# Reading the interface of a YkoF minibinder

An arginine projects from a helix of YkoF, amid a surface rich in acidic side chains and beside a small nonpolar patch. YkoF, a putative HMP/thiamine-binding protein from Bacillus subtilis, is the target of a 94-residue minibinder.

Target sequence: MEHICGTSRIAGFRFSLYPMTDDFISVIKSALKKTDTSKVWTKTDHISTVLRGSIDHVFDAAKAIYLHAANSEQHIVMNGTFSIGCPGDTQGDTYLSKGDKRVNEDAVRGLKAEAPCQFALYPMNEPDYMGLIMEAVDIAKAQGTFVQGVHYASELDGDAHDVFSTLEAVFRMAEQQTNHITMTVNLSANSPSRKNRKQG

Starting binder: DKVTRREIRRAARKMAREIEKEGGLSRGRLYEILRKGLPKRLDPYAVVAGRAAERVIENAPKGESNRSIGRRAERAAFRVIRYYAKRQGLLKRD

The predicted pose of the binder on its target:
């Protein structure tokens, strides 16, 4: 009862995908078509795409979309917000299945991409929010994906399968300790600036 | 909820038996097997442990038996979960 008013246990990811190419529509459409979204509710509008469902299926679909886009070999940015427990959220637009099988993992198992990432965790209404942020950093450090803190965010790097595993673990950690969390992510694949860092 | 080393080992061993039977499992399946044998508070760390086990499967030398892969994955998952349980004050004596 204490957590019923204004809370939702449906996980969400609202994101935009930005391929840095004139052919960006084709890249976006291909990534979405290659991703099995049968286990999430999804809607694309003229600004962004939203996924709604279990934490399992939202992260499964998000990683698959990223990997399919990154394997176009174009410079790809994925920017979005994971959320659960938003007070204004609804119980509608339900996910299609409560099954525990992640439907994209076989298709993406052989896909490789780097996933340099900056994320920020916002445990809303949590008095010990700094403790949750420190635990998030500990998860990333122990998994070997932590790079550094930057202004307003924590930076991760590594193989996309490792980085998304870190993000999921962080999100689940925070979800278990507070009613409402938001986690923003910005991931960049195949950036020319990453390859050019060592030219100077 | 606290957990013992024996309970962590049991969860990791159940995962190892499935690897031995099937030769390879997805990260999601590895995670599900691990978390079902552990207190719910450890779900985040079962994610990390499942990825560690997946790496063992991915990097297995050509010709390594499923049983051997399962044993190495068991150790990898056990180490990860025990580490986090201890750091979070969730590890108790058997």
């Amino acid at each position: 009862m204490e957590h019923i008013c204004g809370t939702s246990r449906i996980a969400g990811f609202r994101f935009s995908l930005y391929p840095m190419t004139d052919d960006f529509i084709s890249v976006i459409k291909s990534a979405l078509k290659k991703t099995d979204t049968s286990k999430v509710w999804t809607k694309t509008d003229h600004i962004s795409t939203v996924l709604r469902g279990s934490i399992d299926h939202v992260f499964d679909a998000a990683k698959a979309i990223y990997l399919h886009a990154a394997n176009s070999e174009q410079h790809i940015v994925m920017n979005g917000t994971f959320s659960i427990g938003c007070p204004g959220d609804t119980q509608g637009d339900t996910y299609l299945s409560k099954g525990d099988k992640r439907v994209n993992e076989d298709a993406v198992r052989g896909l490789k991409a780097e996933a340099p990432c900056q994320f920020a965790l916002y445990p809303m209404n949590e008095p010990d929010y700094m403790g949750l942020i420190m635990e998030a950093v500990d998860i990333a450090k122990a998994q070997g994906t932590f790079v550094q803190g930057v202004h307003y965010a924590s930076e991760l790097d590594g193989d996309a399968h490792d980085v998304f595993s870190t993000l999921e673990a962080v999100f689940r950690m925070a979800e278990q300790q507070t009613n409402h969390i938001t986690m923003t992510v910005n991931l960049s694949a195949n950036s020319p600036s990453r390859k050019n860092r060592k030219q100077g | 909820d606290k957990v013992t080393r024996r309970e962590i080992r049991r969860a990791a061993r159940k995962m190892a038996r499935e690897i031995e039977k099937e030769g390879g499992l997805s990260r999601g399946r590895l995670y599900e097997i691990l978390r079902k044998g552990l207190p719910k508070r450890l779900d985040p760390y079962a994610v990390v442990a499942g990825r560690a086990a997946e790496r063992v499967i991915e990097n297995a030398p050509k010709g390594e038996s499923n049983r051997s892969i399962g044993r190495r994955a068991e150790r990898a998952a056990f180490r990860v979960i025990r580490y986090y349980a201890k750091r979070q004050g969730l590890l108790k004596r058997d």

Every structure and outcome here is computed, and none is measured. Each round alters the reference, the best binder so far, and its changes carry forward only if the variant becomes the new reference.

## Helix 2 and its neighbours

Problem 1: The binder's loop residue Gly24 has no lasting contact, while its Tyr31, on helix 2, lies against target Arg172 and hydrogen-bonds to it. What does Gly24→Ile/Tyr31→Phe do?

Solution: The variant is predicted to bind better and becomes the reference. Ile24 rests against target Arg109, to which binder Ser26 now hydrogen-bonds in place of target Glu105. Phe31 stays against Arg172 without the hydrogen bond. A better-anchored loop may explain the gain, but neither change is tested alone.

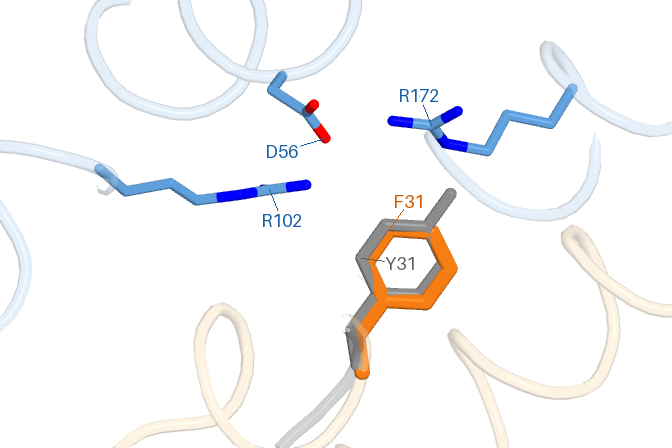
Tyr31→Phe, with the old side chain gray, the new one orange, and target Asp56, Arg102 and Arg172 blue. Here and below, any dashes link polar atoms that lie close in one sampled model; a bond that most other predictions lack is treated as absent in the text.

Problem 2: Binder Glu32, on helix 2, sits near another negative charge, target Asp56. How does the neutralizing change Glu32→Asn fare?

Solution: Predicted binding is about the same. Asn32 hydrogen-bonds to target Asp100, but binder Pro44 loses touch with target Ala169, so gains and losses may cancel.

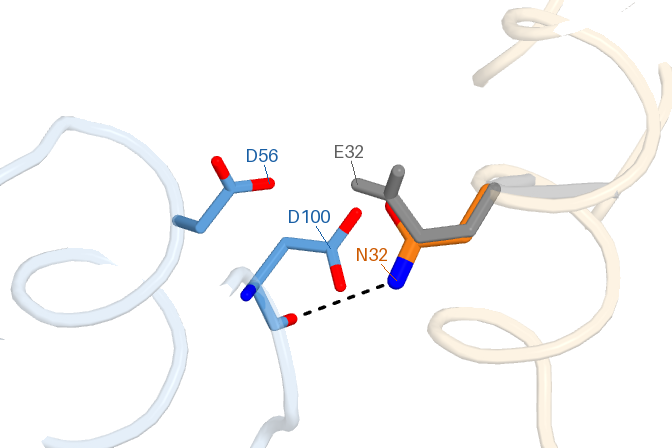
Glu32→Asn beside target Asp56 and Asp100.

## Along helix 3

Problem 3: Binder Lys40 hydrogen-bonds through its backbone to target Gln176. What follows from Lys40→Gln?

Solution: The variant is predicted to bind about as well as the reference. Gln40 keeps the same bond, as is reasonable for an interaction made by the main chain.

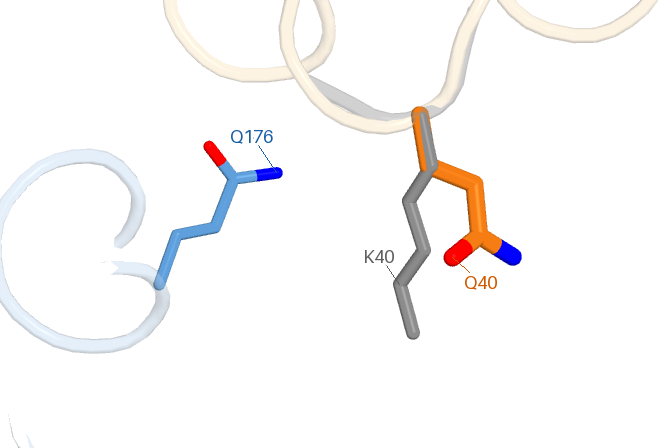
Lys40→Gln with target Gln176.

Problem 4: Binder Arg51 forms salt bridges with target Asp159 and Asp162 and lies against His161 and Ser165. Binder Arg55 also pairs with Asp162. What is the effect of Arg51→His/Arg55→Lys?

Solution: This design is predicted to bind worse. Lys55 preserves its salt bridge, whereas His51 trades its ionic pairing for hydrogen bonds to target Gln143 and Asp162. A shorter, mostly neutral histidine probably suits this acidic spot less well, although the lysine could also contribute.

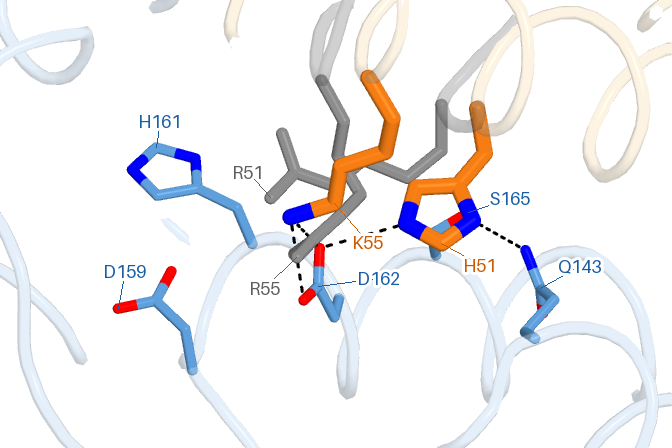
Arg51→His/Arg55→Lys among target Gln143, Asp159, His161, Asp162 and Ser165.

## The start of helix 2

Problem 5: Binder Arg27 touches target Ser165 and pairs with Glu168, while lying near the target's positive Lys63 and Arg102. Where does Arg27→Ala leave the balance?

Solution: The alanine variant is predicted to bind slightly more tightly and takes over as the reference. Ala27 only grazes target Glu105. Relief from charge repulsion seems to be worth a little more than the lost salt bridge.

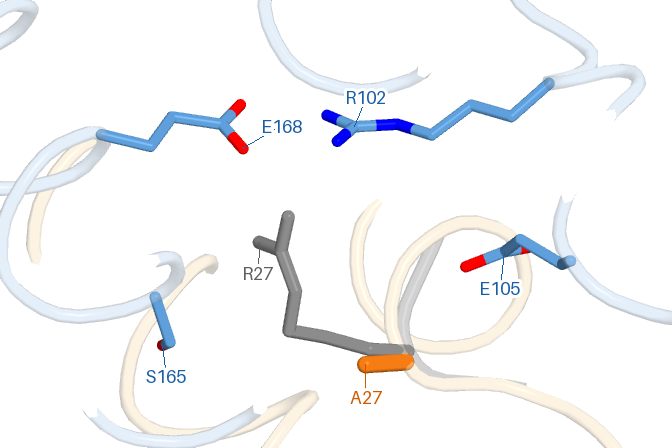
Arg27→Ala with target Arg102, Glu105, Ser165 and Glu168.

Problem 6: The backbone of binder Gly28 hydrogen-bonds to target Glu105. What happens with Gly28→Ser?

Solution: The design is predicted to bind far more weakly. Ser28 keeps the backbone bond, adds a side-chain bond to Glu105 and presses against target Arg102. Elsewhere, binder Ser26 lets go of target Arg109, and packing against target His161 and Ala142 is lost. Even a small side chain may disturb the fit at so close an approach.

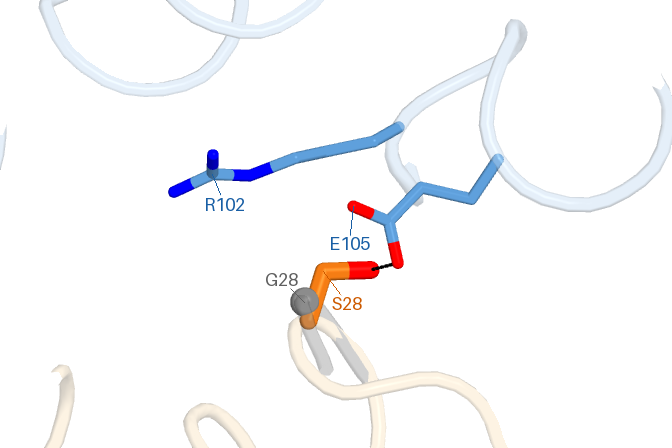
Gly28→Ser beside target Arg102 and Glu105.

## Helix 4

Problem 7: Binder Tyr84 lies on the target's nonpolar Ile139 and Ala142. How does Tyr84→Met compare?

Solution: It is predicted to bind slightly better, so Met84 joins the reference. Methionine retains both contacts and also reaches target Asp138. Its flexible chain plausibly follows this helical surface more closely than a rigid ring does.

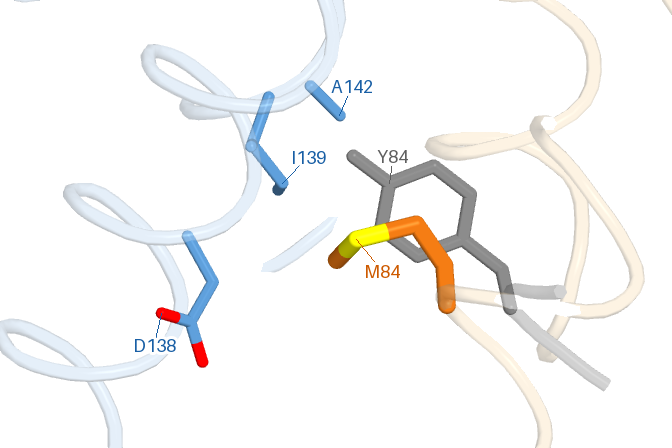
Tyr84→Met with target Asp138, Ile139 and Ala142.

Problem 8: Binder Arg87 forms a salt bridge with target Asp138, and binder Gln88 touches target Glu135. What comes of Arg87→Lys/Gln88→Arg?

Solution: Predicted binding hardly moves. Lys87 touches Asp138 without the salt bridge, while Arg88 pairs with both Glu135 and Asp138. The charge pairing appears simply to pass to the neighbouring position.

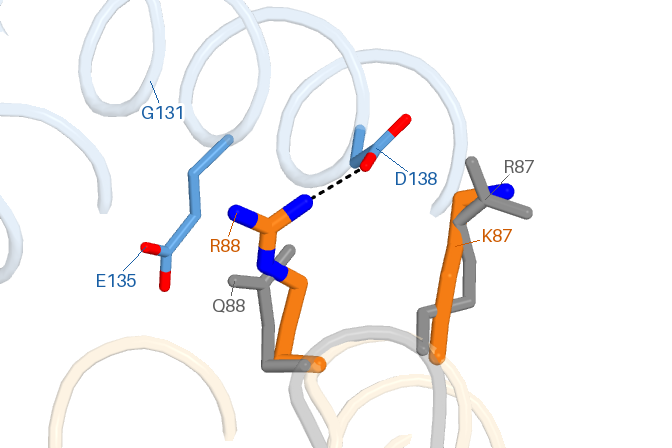
Arg87→Lys/Gln88→Arg near target Gly131, Glu135 and Asp138.

## The contact faces of helices 2 and 3

Problem 9: Binder Arg51 bridges target Asp159 and Asp162 while touching Gln143, His161 and Ser165. What does Arg51→Tyr bring?

Solution: With tyrosine, the binder is predicted to bind more weakly. The ring still meets His161 and Ser165, and Tyr51 hydrogen-bonds to target Lys63, but the salt bridges vanish. Packing apparently cannot substitute for positive charge here.

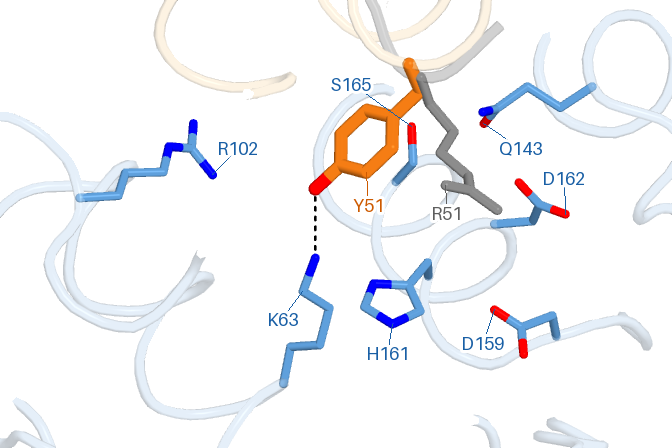
Arg51→Tyr amid target residues including Lys63, Asp159, His161, Asp162 and Ser165.

Problem 10: Binder Val47, on helix 3, nestles against target Ser165, Glu168 and Ala169. Does Val47→Thr make a difference?

Solution: The prediction is essentially unchanged. Thr47 keeps Glu168 and Ala169 as neighbours, though not Ser165. Threonine shares valine's compact, branched shape, which may be what matters.

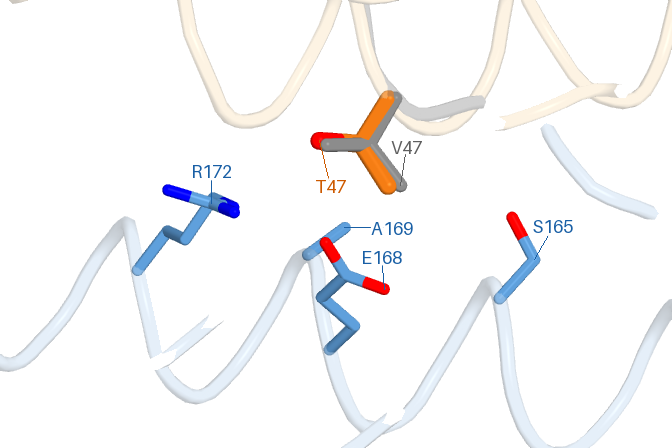
Val47→Thr with target Ser165, Glu168, Ala169 and Arg172.

Problem 11: Binder Gly28 bonds through its backbone to target Glu105, and binder Val47 sits against target Ser165, Glu168 and Ala169. How does Gly28→Ser/Val47→Arg fare?

Solution: The combination is predicted to bind worse. Ser28 adds a hydrogen bond to Glu105. Arg47 pairs with Glu168 but approaches the target's positive Arg102 and Arg172, and binder Phe31 loses contact with Arg172. Because serine is costly by itself, this loss cannot be assigned to the arginine.

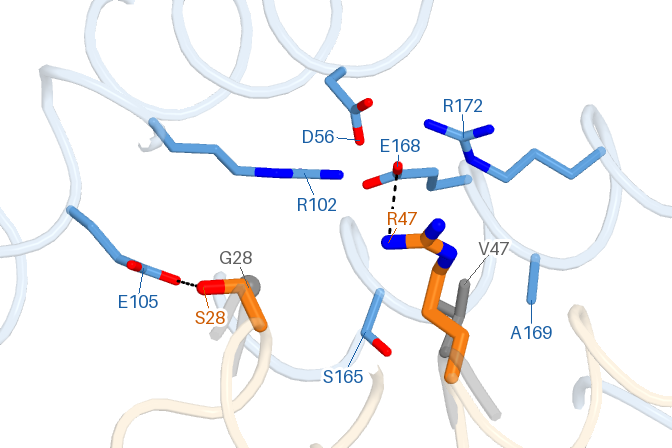
Gly28→Ser/Val47→Arg among target residues including Arg102, Glu105, Glu168 and Arg172.

## Around the rim

Problem 12: Binder Arg35, on helix 2, lies near the like charge of target Arg172. What does the reversal Arg35→Asp do?

Solution: The variant is predicted to bind much as before. Asp35 finds no lasting partner, and the repulsion it removes is presumably mild.

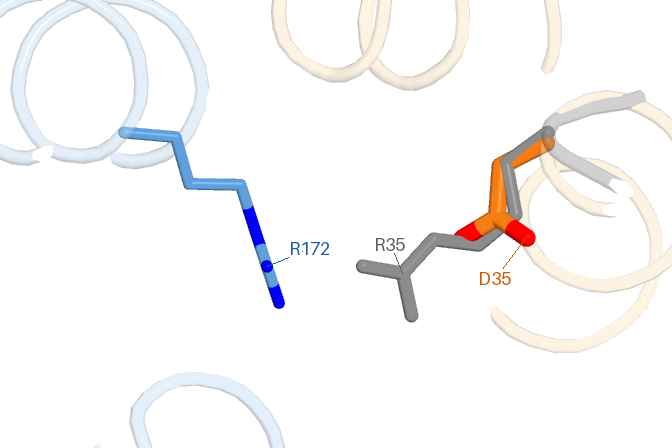
Arg35→Asp with target Arg172.

Problem 13: Binder Arg29, also on helix 2, only brushes target Glu105. What is the result of Arg29→Lys?

Solution: No clear difference in binding is predicted. Lys29 has the same charge and the same glancing contact, so the target probably encounters little that is new.

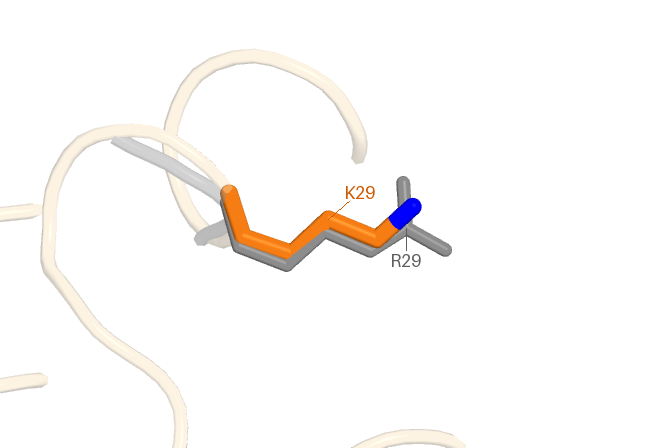
Arg29→Lys, with no target residue near enough to be drawn.

Problem 14: Binder Phe31 rests on target Arg172, and the backbone of binder Lys40 bonds to target Gln176. How does Phe31→Tyr/Lys40→Arg compare?

Solution: Predicted binding stays level. Tyr31 regains its hydrogen bond to Arg172, while Arg40 keeps the backbone bond, reaches target Cys5 and Gly6, and pairs with Glu175. The contacts do not explain the lack of gain. The result hints that either ring serves at position 31, and that Ile24 may matter more in round 1.

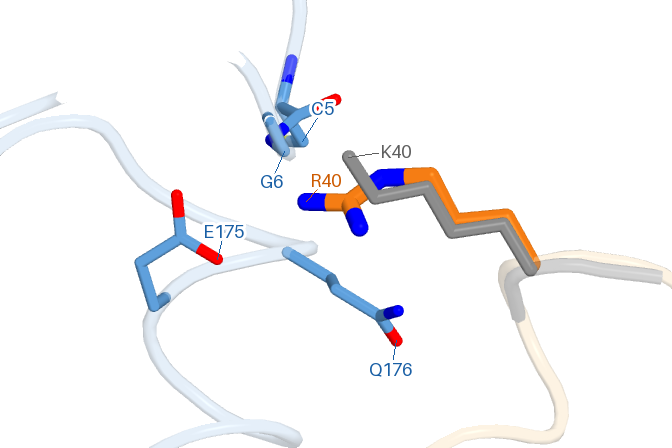
Lys40→Arg with target Cys5, Gly6, Glu175 and Gln176.

Problem 15: Binder Gln88, on helix 4, leans on target Glu135. What happens when Gln88→Asn shortens it?

Solution: The two designs are predicted to bind about equally. Asn88 still reaches Glu135, suggesting that exact length matters little here.

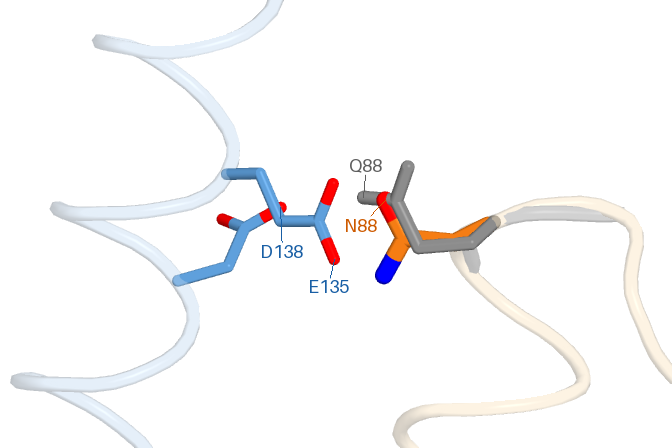
Gln88→Asn near target Glu135 and Asp138.

## Helix 3 and the helices on either side

Problem 16: Binder Phe31 lies against target Arg172, and binder Arg51 pairs with target Asp159 and Asp162. What follows from Phe31→Ser/Arg51→Thr?

Solution: This variant is predicted to bind more weakly. Ser31 makes no lasting contact, and Thr51 touches and hydrogen-bonds to target Ser165 but forms no salt bridges. Losing the ring and losing the charge could both contribute.

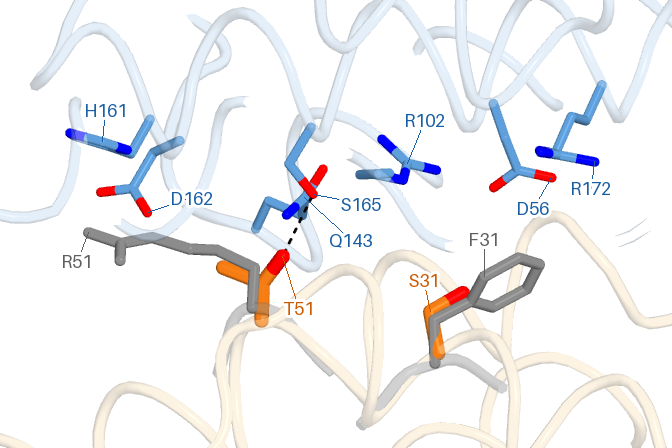
Phe31→Ser/Arg51→Thr among target residues including Asp162, Ser165 and Arg172.

Problem 17: Binder Arg51 again starts beside target Asp159 and Asp162, with binder Gln88 against target Glu135. What does Arg51→Thr/Gln88→Arg do?

Solution: The design is predicted to bind far worse. The binder shifts on the target, placing Thr51 against target Glu168 and Ala169 and breaking the loop's contacts with target Arg109, although Arg88 pairs with Glu135. Since round 8 tolerates Arg88, the missing Arg51 is the likelier cause, though it is not isolated here.

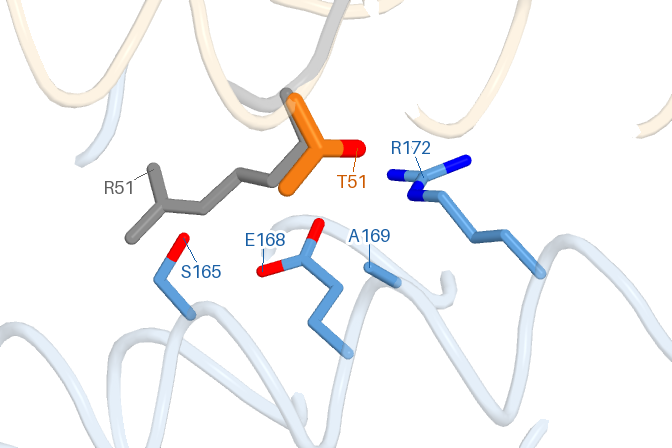
Arg51→Thr near target Ser165, Glu168, Ala169 and Arg172, with the old binder superimposed on the new pose.

Problem 18: Binder Val47 touches target Ser165, Glu168 and Ala169, and binder Gln88 touches target Glu135. How does Val47→Phe/Gln88→Asn turn out?

Solution: It is predicted to bind slightly more weakly. Both positions keep their partners and Phe47 adds target Arg102, but binder Ile24 leaves target Arg109 and binder Arg51 leaves target His161. Asn88 alone makes little difference, so the bulky ring may be nudging the binder out of place.

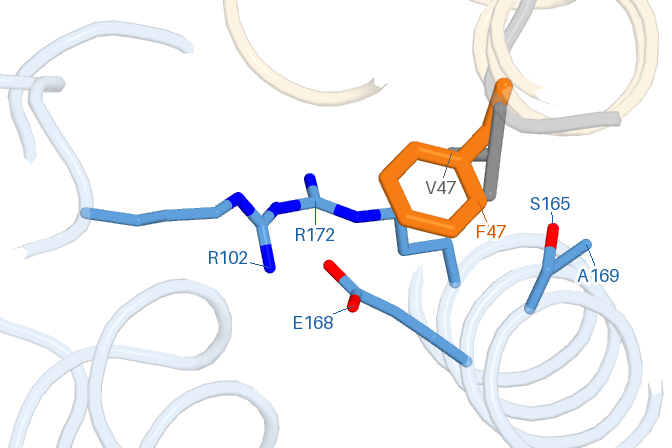
Val47→Phe with target Arg102, Ser165, Glu168, Ala169 and Arg172.

## The whole interface

The best design of the series is the reference from round 7, carrying Gly24→Ile/Arg27→Ala/Tyr31→Phe/Tyr84→Met. It is predicted to bind far better than the starting binder, and its interface is modelled with confidence.

Final binder: DKVTRREIRRAARKMAREIEKEGILSAGRLFEILRKGLPKRLDPYAVVAGRAAERVIENAPKGESNRSIGRRAERAAFRVIRYMAKRQGLLKRD

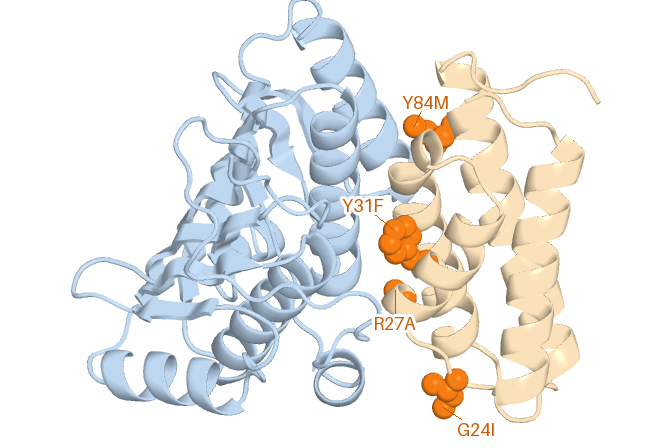
The final complex, with the target pale blue, the binder pale orange and the side chains that differ from the start as orange spheres.

## What YkoF wants from a binder

The predictions favor arginine at binder position 51, where its length and charge suit target Asp159 and Asp162. Every variant that replaces it is predicted to bind worse. They also favor a loop held against target Arg109 by a nonpolar Ile24 and a hydrogen-bonding Ser26, since every variant predicted to bind more weakly loses some of that hold.

On the binder's helix 2, the preferred pattern is a small, uncharged residue at 27, glycine at 28 for the close approach to target Glu105, and an aromatic ring at 31 against target Arg172. A compact valine or threonine suits binder position 47, and methionine has a slight edge over tyrosine at 84, on target Ile139 and Ala142.

Binder positions 29, 32, 35, 40, 87 and 88 appear tolerant, and extra polar contacts there bring no clear predicted gain. The predictions argue against replacing Arg51, against giving position 28 a side chain and, more tentatively, against putting a bulky ring at 47.